# Antibody recognition of an HPt domain protein

The target is an HPt domain-containing protein from Imperialibacter, and the sequence shown may represent just one domain of it.

Target sequence: MNTAVTLEQPKPLNIDFSIYTDDDQEFKKELCLLLVDNVKELHAALQESVQAGNLATFSATCHKVAVSIDMIDDHHVNTLIEKVKDAFYAQHPLLIAQYTSRLSAALLQLVIDIEAEIAMR

Starting antibody Fv: VH: EVQLLESGPELVRLGASVKVSCKASGYTSRIDVMYWVKQSHGKSLEWIGYIEMDNGITSYNQKFKGKATLTVDKSSSTAFMHLNSLTSEDSAVYYCARTLYFRDPKRIENYWGQGTSVTVSS VL: DIVMTQAAPSVPVTPGESVSISCRSSKSLLNNFGFNQLYWFLQRPGQSPQLLIYRASNRYSGVPDRFSGSGSGTAFTLRISKVEAEDVGVYYCMQSVGDTYTFGGGTKLDVK

Computed backbone of the complex, before any changes:
């Protein structure tokens, strides 16, 4: 499962799952599946924007999945999203490459983290 | 006001090491990058590498890998360049240059230190 | 590495005249994002370099409008209209497309 970047073992999510009782566990699973889908969509949009040389797809997808990204509230991911946008607006190719590579790895790790939460059922 | 102040001139012996500092003052931005540039006497400029001031992540010119090490002390907003195993080819003026990037593509802020002269003697 | 060539090491000029300084690169500086990653710097005698032009044609803040940059791909020009005595120094082009940034050899502007 390893990519060219280092992926770590699953990390705890910031989401407070303690609010879901036993009768809410199917809902929790559905939520995590939605989060995984949205993070994967954002990852694909990032790759498309890099290929196209502009932020159009990435920015549109950021707006579409904003609720999911806010719910996850991963500071590292959130910081990298903003740095990617800044680097594109600054029109700086090396920084664009560096930040998009780091964000891609962070999104893949986030998928791993969410999938681990699903697997605990 | 953003300013860069480099450490003073260095006279060092062959095979020794030197550490040049560059203290940044003033405001910052989300993307804040310190570049290091070498200028040998009577020669053009050579890019050594850069360091991101907020996280210490570096990128090096392959020519300077193993020669130069870039670090940052975030608490003092000071970047450092360490040169090892000095030879006469390392005698030069070394500049730090800071670039702040903003979401406005027409807003780029570029600042240079005054330069640090390093002279390697036998 | 991308080689940056400034063919003229020196250009004499009389104050009030206009001058052009050429820079060529061994590879296109137009990246897949549509930007020419070419920068112009001035180093006055005894001073640090200062940025004049970024991304081929954009004047840096505070740079007089007598300075202009043009060109695309592999050939770039810095034009200085109505040269003033304070314009003396060495002008460097630099590329930031490759993994390693590289500078031209410099062109000294000799103001009479």
């Amino acid at each position: 499962m390893n990519t060219a970047v280092t992926l770590e073992q699953p990390k705890p999510l910031n989401i407070d799952f303690s609010i879901y009782t036993d009768d809410d566990q199917e809902f929790k699973k559905e939520l995590c599946l939605l989060l995984v889908d949205n993070v994967k969509e954002l990852h694909a949009a990032l790759q498309e924007s890099v290929q196209a040389g502009n932020l159009a797809t990435f920015s549109a997808t950021c707006h579409k999945v904003a609720v999911s990204i806010d719910m996850i509230d991963d500071h590292h991911v959130n910081t990298l999203i903003e740095k990617v946008k800044d680097a594109f607006y600054a029109q700086h190719p090396l920084l664009i490459a560096q930040y998009t590579s780091r964000l891609s790895a962070a999104l893949l790790q986030l998928v791993i983290d969410i999938e681990a939460e699903i697997a605990m059922r | 006001e953003v300013q860069l102040l480099e450490s003073g001139p260095e006279l060092v012996r062959l095979g020794a090491s030197v550490k040049v500092s560059c203290k940044a003052s003033g405001y910052t931005s989300r993307i804040d990058v310190m570049y290091w540039v070498k200028q040998s006497h009577g020669k053009s400029l050579e890019w050594i590498g850069y360091i991101e001031m907020d996280n210490g992540i570096t990128s090096y010119n392959q020519k300077f890998k193993g020669k130069a090490t870039l670090t940052v002390d975030k608490s003092s907003s000071t970047a450092f360049m360490h040169l090892n195993s000095l030879t006469s080819e390392d005698s030069a003026v070394y500049y730090c240059a800071r670039t702040l990037y903003f979401r406005d593509p027409k807003r780029i802020e570029n600042y240079w230190g005054q330069g640090t002269s390093v002279t390697v003697s036998s | 590495d991308i080689v940056m060539t400034q063919a003229a090491p020196s250009v004499p000029v009389t104050p009030g005249e206009s001058v052009s300084i050429s820079c060529r690169s061994s590879k296109s500086l137009l990246n897949n994002f549509g930007f020419n990653q070419l920068y112009w710097f001035l180093q006055r005698p005894g001073q640090s370099p200062q940025l004049l032009i970024y991304r081929a044609s954009n004047r840096y803040s505070g740079v007089p409008d007598r300075f202009s940059g043009s060109g695309s791909g592999t050939a770039f020009t810095l034009r200085i209209s109505k040269v003033e005595a304070e314009d003396v120094g060495v002008y460097y082009c630099m590329q930031s497309v490759g993994d390693t940034y590289t500078f031209g050899g410099g062109t000294k502007l000799d103001v009479k």

The site consists mainly of two helical stretches joined by a short loop, Gln91 and His92. The first presents the charged Glu82, Lys83 and Asp86, while the second offers Pro93, Leu94, Leu95, Tyr99 and Arg102. Another loop, at Gly53 and Asn54, lies alongside.

Antibody residues carry H: or L: for the heavy or light chain and are numbered sequentially along each; target residues have no prefix. All structures and effects on binding come from computation, not experiment. Each step modifies, and is compared with, the current lead, the best design so far.

## 1. Positions H:30 and H:101

Lysine in place of H:Arg30, together with histidine in place of H:Tyr101, is predicted to destabilize the complex. In the starting design, the arginine of CDR-H1 forms a salt bridge with Asp86 and rests against Glu82 and Lys83. The tyrosine of CDR-H3 covers Ala90, His92 and Leu95, and hydrogen-bonds to His92. Lysine keeps the charge and histidine keeps a smaller ring, but the variant cannot be placed reliably, and neither replacement can be singled out. The starting design remains the current lead.

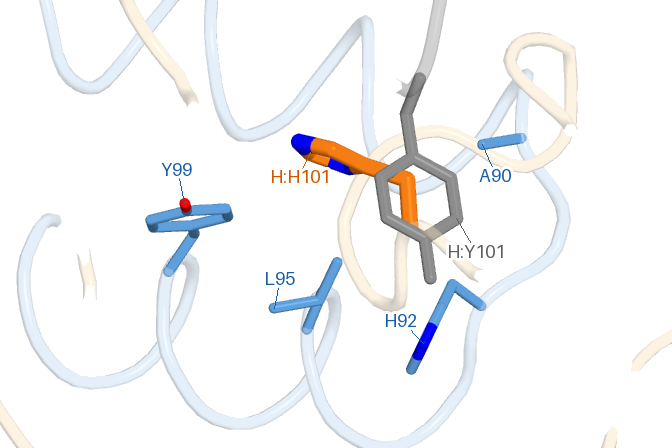
Histidine in place of H:Tyr101, overlaid on the earlier pose near Ala90, His92, Leu95 and Tyr99, with the old side chain gray, the new one orange and target residues blue. Dashes in these pictures mark polar contacts in a single prediction; the text follows the consensus of the predictions, so the two can differ.

## 2. Position L:37

Phenylalanine in place of L:Gln37 is predicted to destabilize the complex. This CDR-L1 glutamine hydrogen-bonds to the backbone of Gln91 and lies against Pro93. The variant's binding geometry is uncertain, but a bulky ring unable to supply that bond plausibly suits the loop poorly. Glutamine stays.

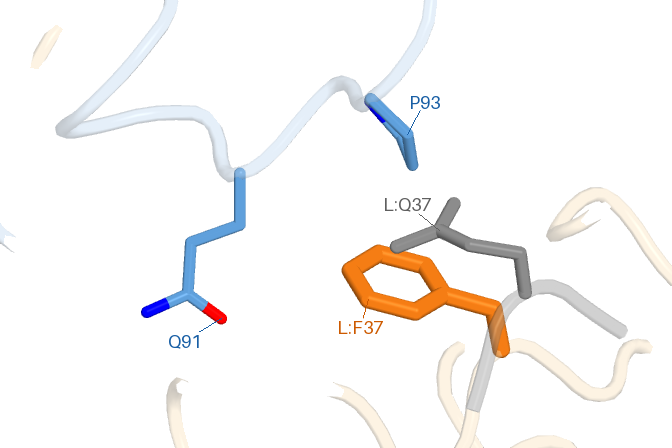
Phenylalanine in place of L:Gln37, beside Gln91 and Pro93.

## 3. Position L:33

With tryptophan in place of L:Phe33, the complex is predicted to be more stable. The CDR-L1 phenylalanine touches Gly53, Phe88 and Ile96; tryptophan keeps Gly53 and Phe88 but not Ile96. Its broader ring may cover this patch better, since glycine leaves the backbone accessible.

The heavy chain also adjusts, so the benefit need not be local. H:Arg30 trades packing against Glu82 and Lys83 for a salt bridge to Glu82, H:Ile31 shifts from Tyr99 to Leu95, and H:Asn55 gains a hydrogen bond to Tyr99. This variant becomes the current lead.

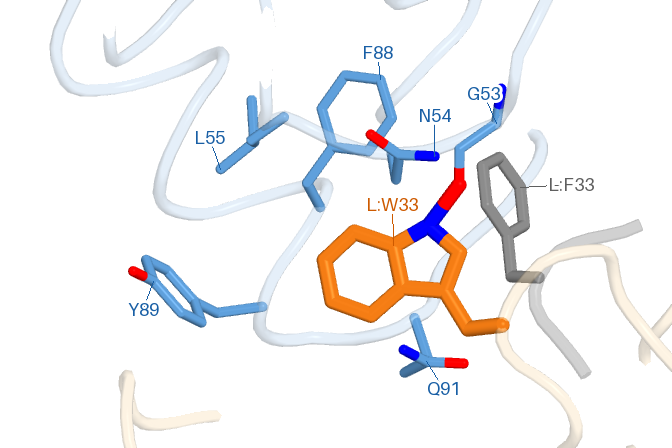
Tryptophan in place of L:Phe33, with the old binder overlaid on the new pose, near Gly53, Asn54, Phe88 and Tyr89.

## 4. Positions H:54 and L:33

Tryptophan in place of H:Asp54 and methionine in place of L:Trp33 are together predicted to destabilize the complex greatly. The pair removes both a CDR-H2 salt bridge to Lys83 and the aromatic face against Gly53 and Phe88. Either loss could matter, and no dependable pose emerges to distinguish them. The current lead is unchanged.

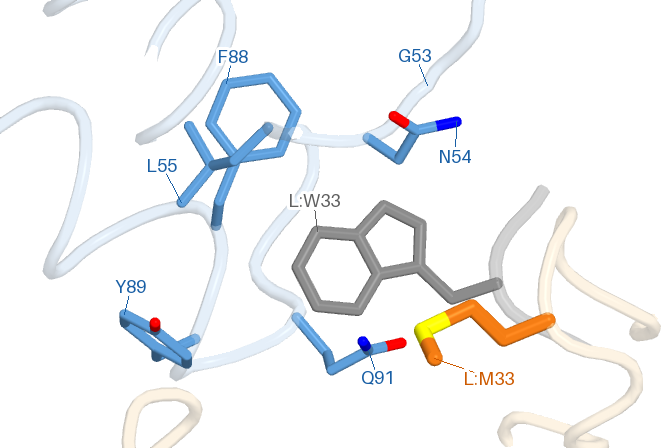
Methionine in place of L:Trp33, overlaid on the earlier pose near Gly53, Asn54, Phe88 and Tyr89.

## 5. Position H:35

A less stable complex is predicted for phenylalanine in place of H:Tyr35. The tyrosine hydrogen-bonds to His92, whereas phenylalanine makes no lasting contact with the target. The salt bridge from H:Arg30 to Glu82 also disappears. Because the two side chains differ only by a hydroxyl, that group appears to be this residue's link to the target. Tyrosine is retained.

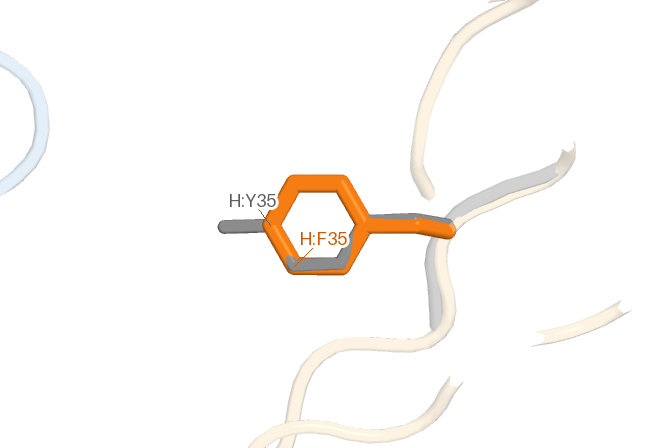
Phenylalanine in place of H:Tyr35, with the old binder overlaid on the new pose and no target residue near enough to draw.

## 6. Position L:101

Phenylalanine in place of L:Tyr101 is predicted to leave the stability of the complex essentially unchanged. This CDR-L3 tyrosine also hydrogen-bonds to His92, and it lies against Leu94. Phenylalanine gives up the bond but packs against both residues, which may compensate. Two hydroxyls bonded to the same histidine can thus differ in value. The current lead keeps its tyrosine.

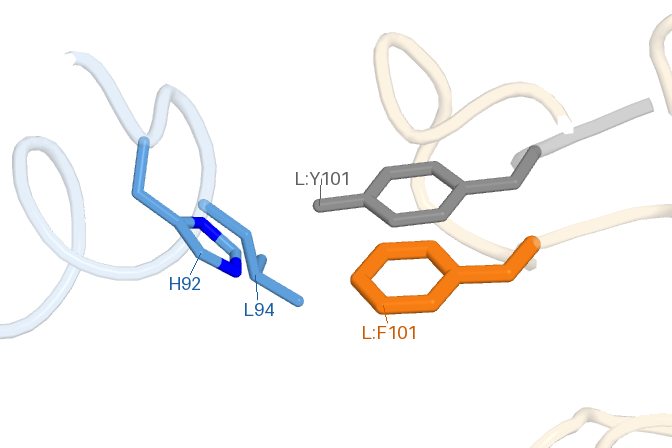
Phenylalanine in place of L:Tyr101, beside His92 and Leu94.

## 7. Position H:101

Serine in place of H:Tyr101 is predicted to destabilize the complex severely. In the current lead, the ring rests on Ala90 and His92. No trustworthy pose is found for the variant, but serine, although it has a hydroxyl, is probably far too short to fill that space. The replacement is dropped.

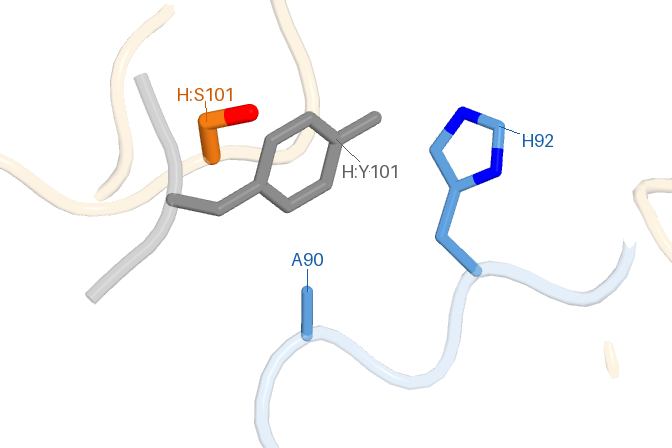
Serine in place of H:Tyr101, overlaid on the earlier pose beside Ala90 and His92.

## 8. Position L:55

For glutamine in place of L:Arg55, the prediction is a destabilized complex. The CDR-L2 arginine hydrogen-bonds to the backbone of Ala90 and lies along Gln91. Glutamine preserves the bond but loses the packing, suggesting that arginine's length matters, and perhaps its charge near the helix end. The heavy chain also loses its links from H:Arg30 to the charge of Glu82 and from H:Asn55 to Tyr99, while regaining some earlier packing. Arginine stays.

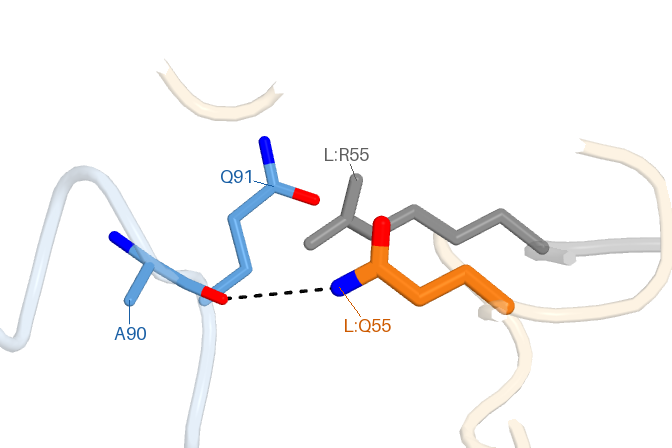
Glutamine in place of L:Arg55, beside Ala90 and Gln91.

## 9. Position H:31

Leucine in place of H:Ile31 is predicted to stabilize the complex greatly. The CDR-H1 isoleucine touches Asp86, Ala87 and Leu95, and leucine keeps only Asp86 and Leu95. Branching farther from the backbone may ease the fit between the helices, but the contacts do not explain so large a gain. The variant becomes the current lead.

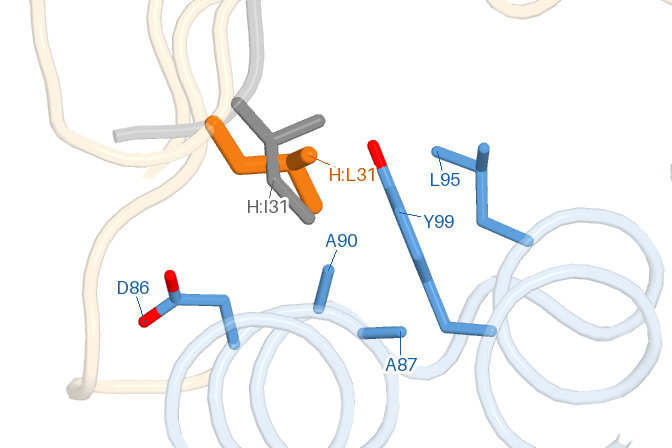
Leucine in place of H:Ile31, among Asp86, Ala87, Ala90, Leu95 and Tyr99.

## 10. Positions H:31 and H:101

Isoleucine in place of H:Leu31, combined with lysine in place of H:Tyr101, is predicted to destabilize the complex sharply. The first undoes the preceding gain, and the second exchanges the ring on Ala90 and His92 for a flexible, charged chain. The variant's pose is unresolved, and the loss cannot be apportioned, although every variant so far lacking H:Tyr101 has fared worse. The current lead stands.

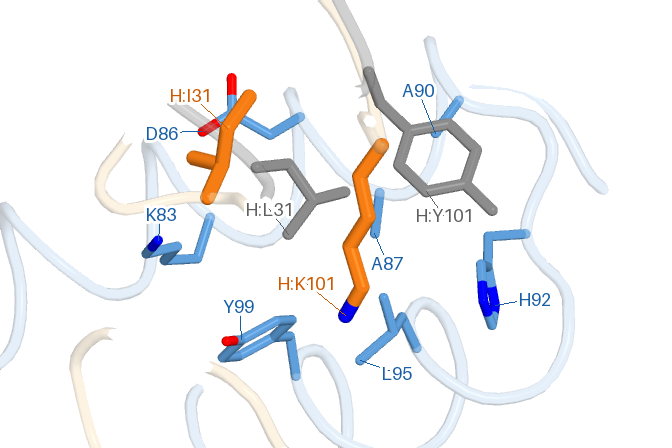
Isoleucine in place of H:Leu31 and lysine in place of H:Tyr101, overlaid on the earlier pose near Asp86, Ala90, His92 and Leu95.

## 11. Positions H:31 and H:55

Isoleucine in place of H:Leu31, combined with aspartate in place of H:Asn55, is predicted to stabilize the complex. Isoleucine keeps the contact with Asp86 but not Leu95. In CDR-H2, aspartate preserves asparagine's hydrogen bond to Tyr99 and now also packs against it. Meanwhile H:Glu52 loses its bond to Tyr99, and L:Trp33 its contact with Gln91.

This variant differs from the step 3 design only by H:Asp55, yet surpasses even the step 9 design, so the aspartate earns the credit. A carboxylate may accept the tyrosine's hydrogen bond more strongly and suit a region bearing Lys83 and Arg102. Both replacements enter the current lead.

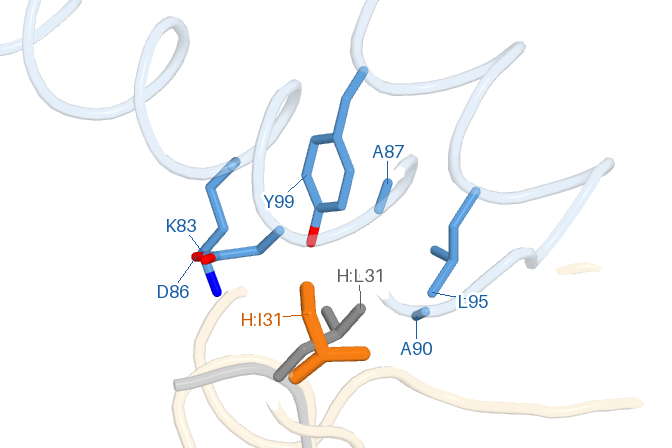
Isoleucine in place of H:Leu31, near Lys83, Asp86, Ala87, Leu95 and Tyr99.

## 12. Positions L:35 and L:101

A large destabilization of the complex is predicted for tyrosine in place of L:Phe35 with isoleucine in place of L:Tyr101. The new CDR-L1 tyrosine meets Gln91 as phenylalanine does, but isoleucine loses hold of His92 and Leu94. Hydrogen bonds from H:Tyr50 and the H:Thr58 backbone to Gln98 also vanish, despite new packing elsewhere. With step 6, this suggests that L:101 needs a ring, though the replacements are not separated. Neither is kept.

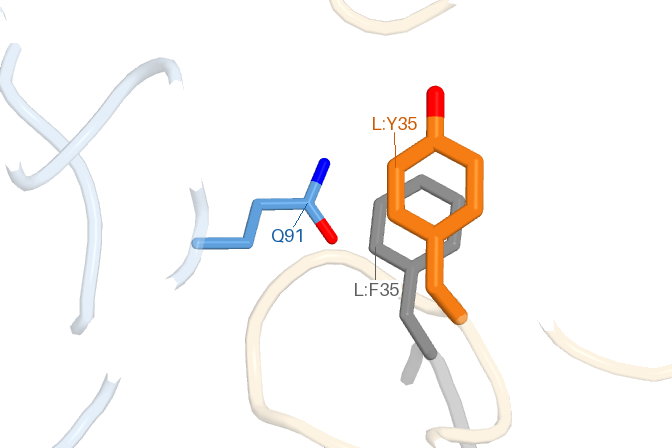
Tyrosine in place of L:Phe35, beside Gln91.

## 13. Position L:98

Leucine in place of L:Gly98 is predicted to destabilize the complex. The CDR-L3 glycine only grazes Leu94, and leucine only grazes Pro93. Heavy-chain packing rearranges around Leu95, and the bonds from H:Tyr50 and H:Thr58 to Gln98 are again lost. The added bulk may disturb the loop or the binder's seating while offering little contact. Glycine remains.

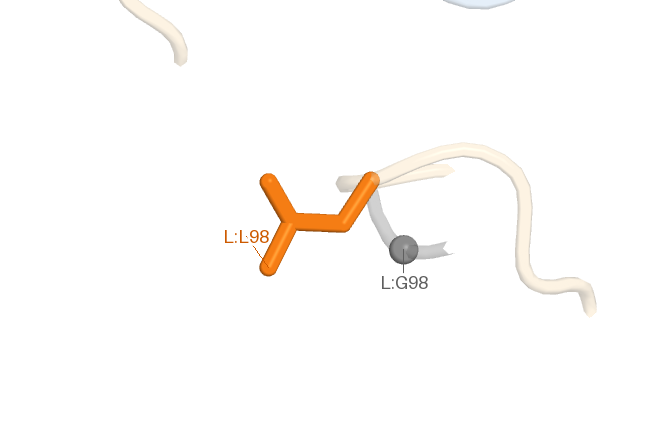
Leucine in place of L:Gly98, with no target residue near enough to draw.

## 14. Position H:30

Serine in place of H:Arg30 is predicted neither to stabilize nor to destabilize the complex appreciably. Serine still touches Asp86, but the salt bridge to it and a backbone hydrogen bond to Lys83 are lost. H:Arg103 also loses its contacts with Lys85 and the Glu82 backbone. Its salt bridges to Glu82 and Asp86 persist, perhaps making another arginine redundant. The current lead is kept.

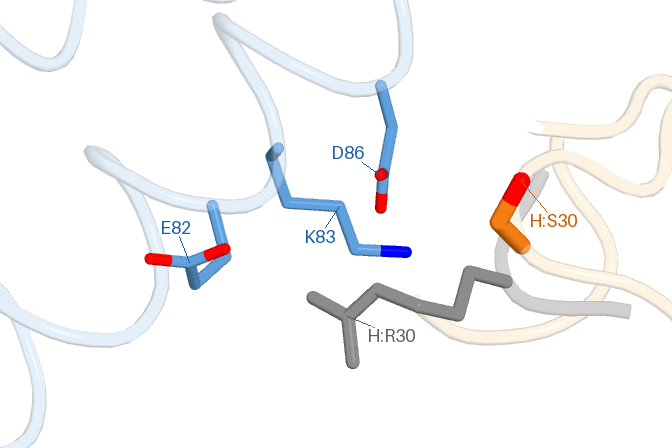
Serine in place of H:Arg30, near Glu82, Lys83 and Asp86.

## The resulting design and what the target favors

The best design overall comes from step 11 and differs from the start by L:Trp33 and H:Asp55. It is predicted to form a far more stable complex, with a confidently modelled interface in which the tryptophan touches Gly53, Asn54, Phe88 and Ile96 and hydrogen-bonds to the Gly53 backbone.

Final sequence: VH: EVQLLESGPELVRLGASVKVSCKASGYTSRIDVMYWVKQSHGKSLEWIGYIEMDDGITSYNQKFKGKATLTVDKSSSTAFMHLNSLTSEDSAVYYCARTLYFRDPKRIENYWGQGTSVTVSS VL: DIVMTQAAPSVPVTPGESVSISCRSSKSLLNNWGFNQLYWFLQRPGQSPQLLIYRASNRYSGVPDRFSGSGSGTAFTLRISKVEAEDVGVYYCMQSVGDTYTFGGGTKLDVK

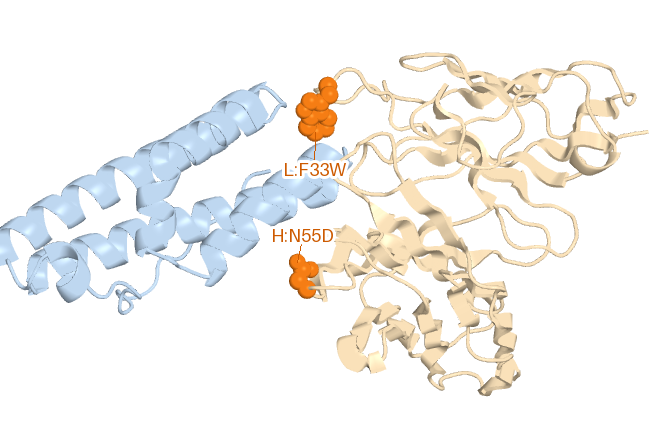
The final complex, with the target pale blue, the binder pale orange and side chains that differ from the start as orange spheres.

The predictions favor a binder that surrounds the loop at Gln91 and His92 with aromatic rings and well-placed polar groups. These are tyrosine at H:101, the hydroxyl of H:Tyr35, tyrosine or phenylalanine at L:101, and L:Gln37 and L:Arg55 reaching the target backbone. On the flanks, they favor tryptophan at L:33 and aspartate at H:55, facing Tyr99. Leucine at H:31 helps alongside H:Asn55 but is untested with H:Asp55.

H:Glu52 and H:Asp54 pair with Lys83, and H:Arg103 with Glu82 and Asp86, though none is tested alone; H:30 tolerates serine. The predictions argue against shrinking H:Tyr101, removing the H:35 hydroxyl, shortening L:Arg55, or putting bulky nonpolar side chains at L:37 or L:98.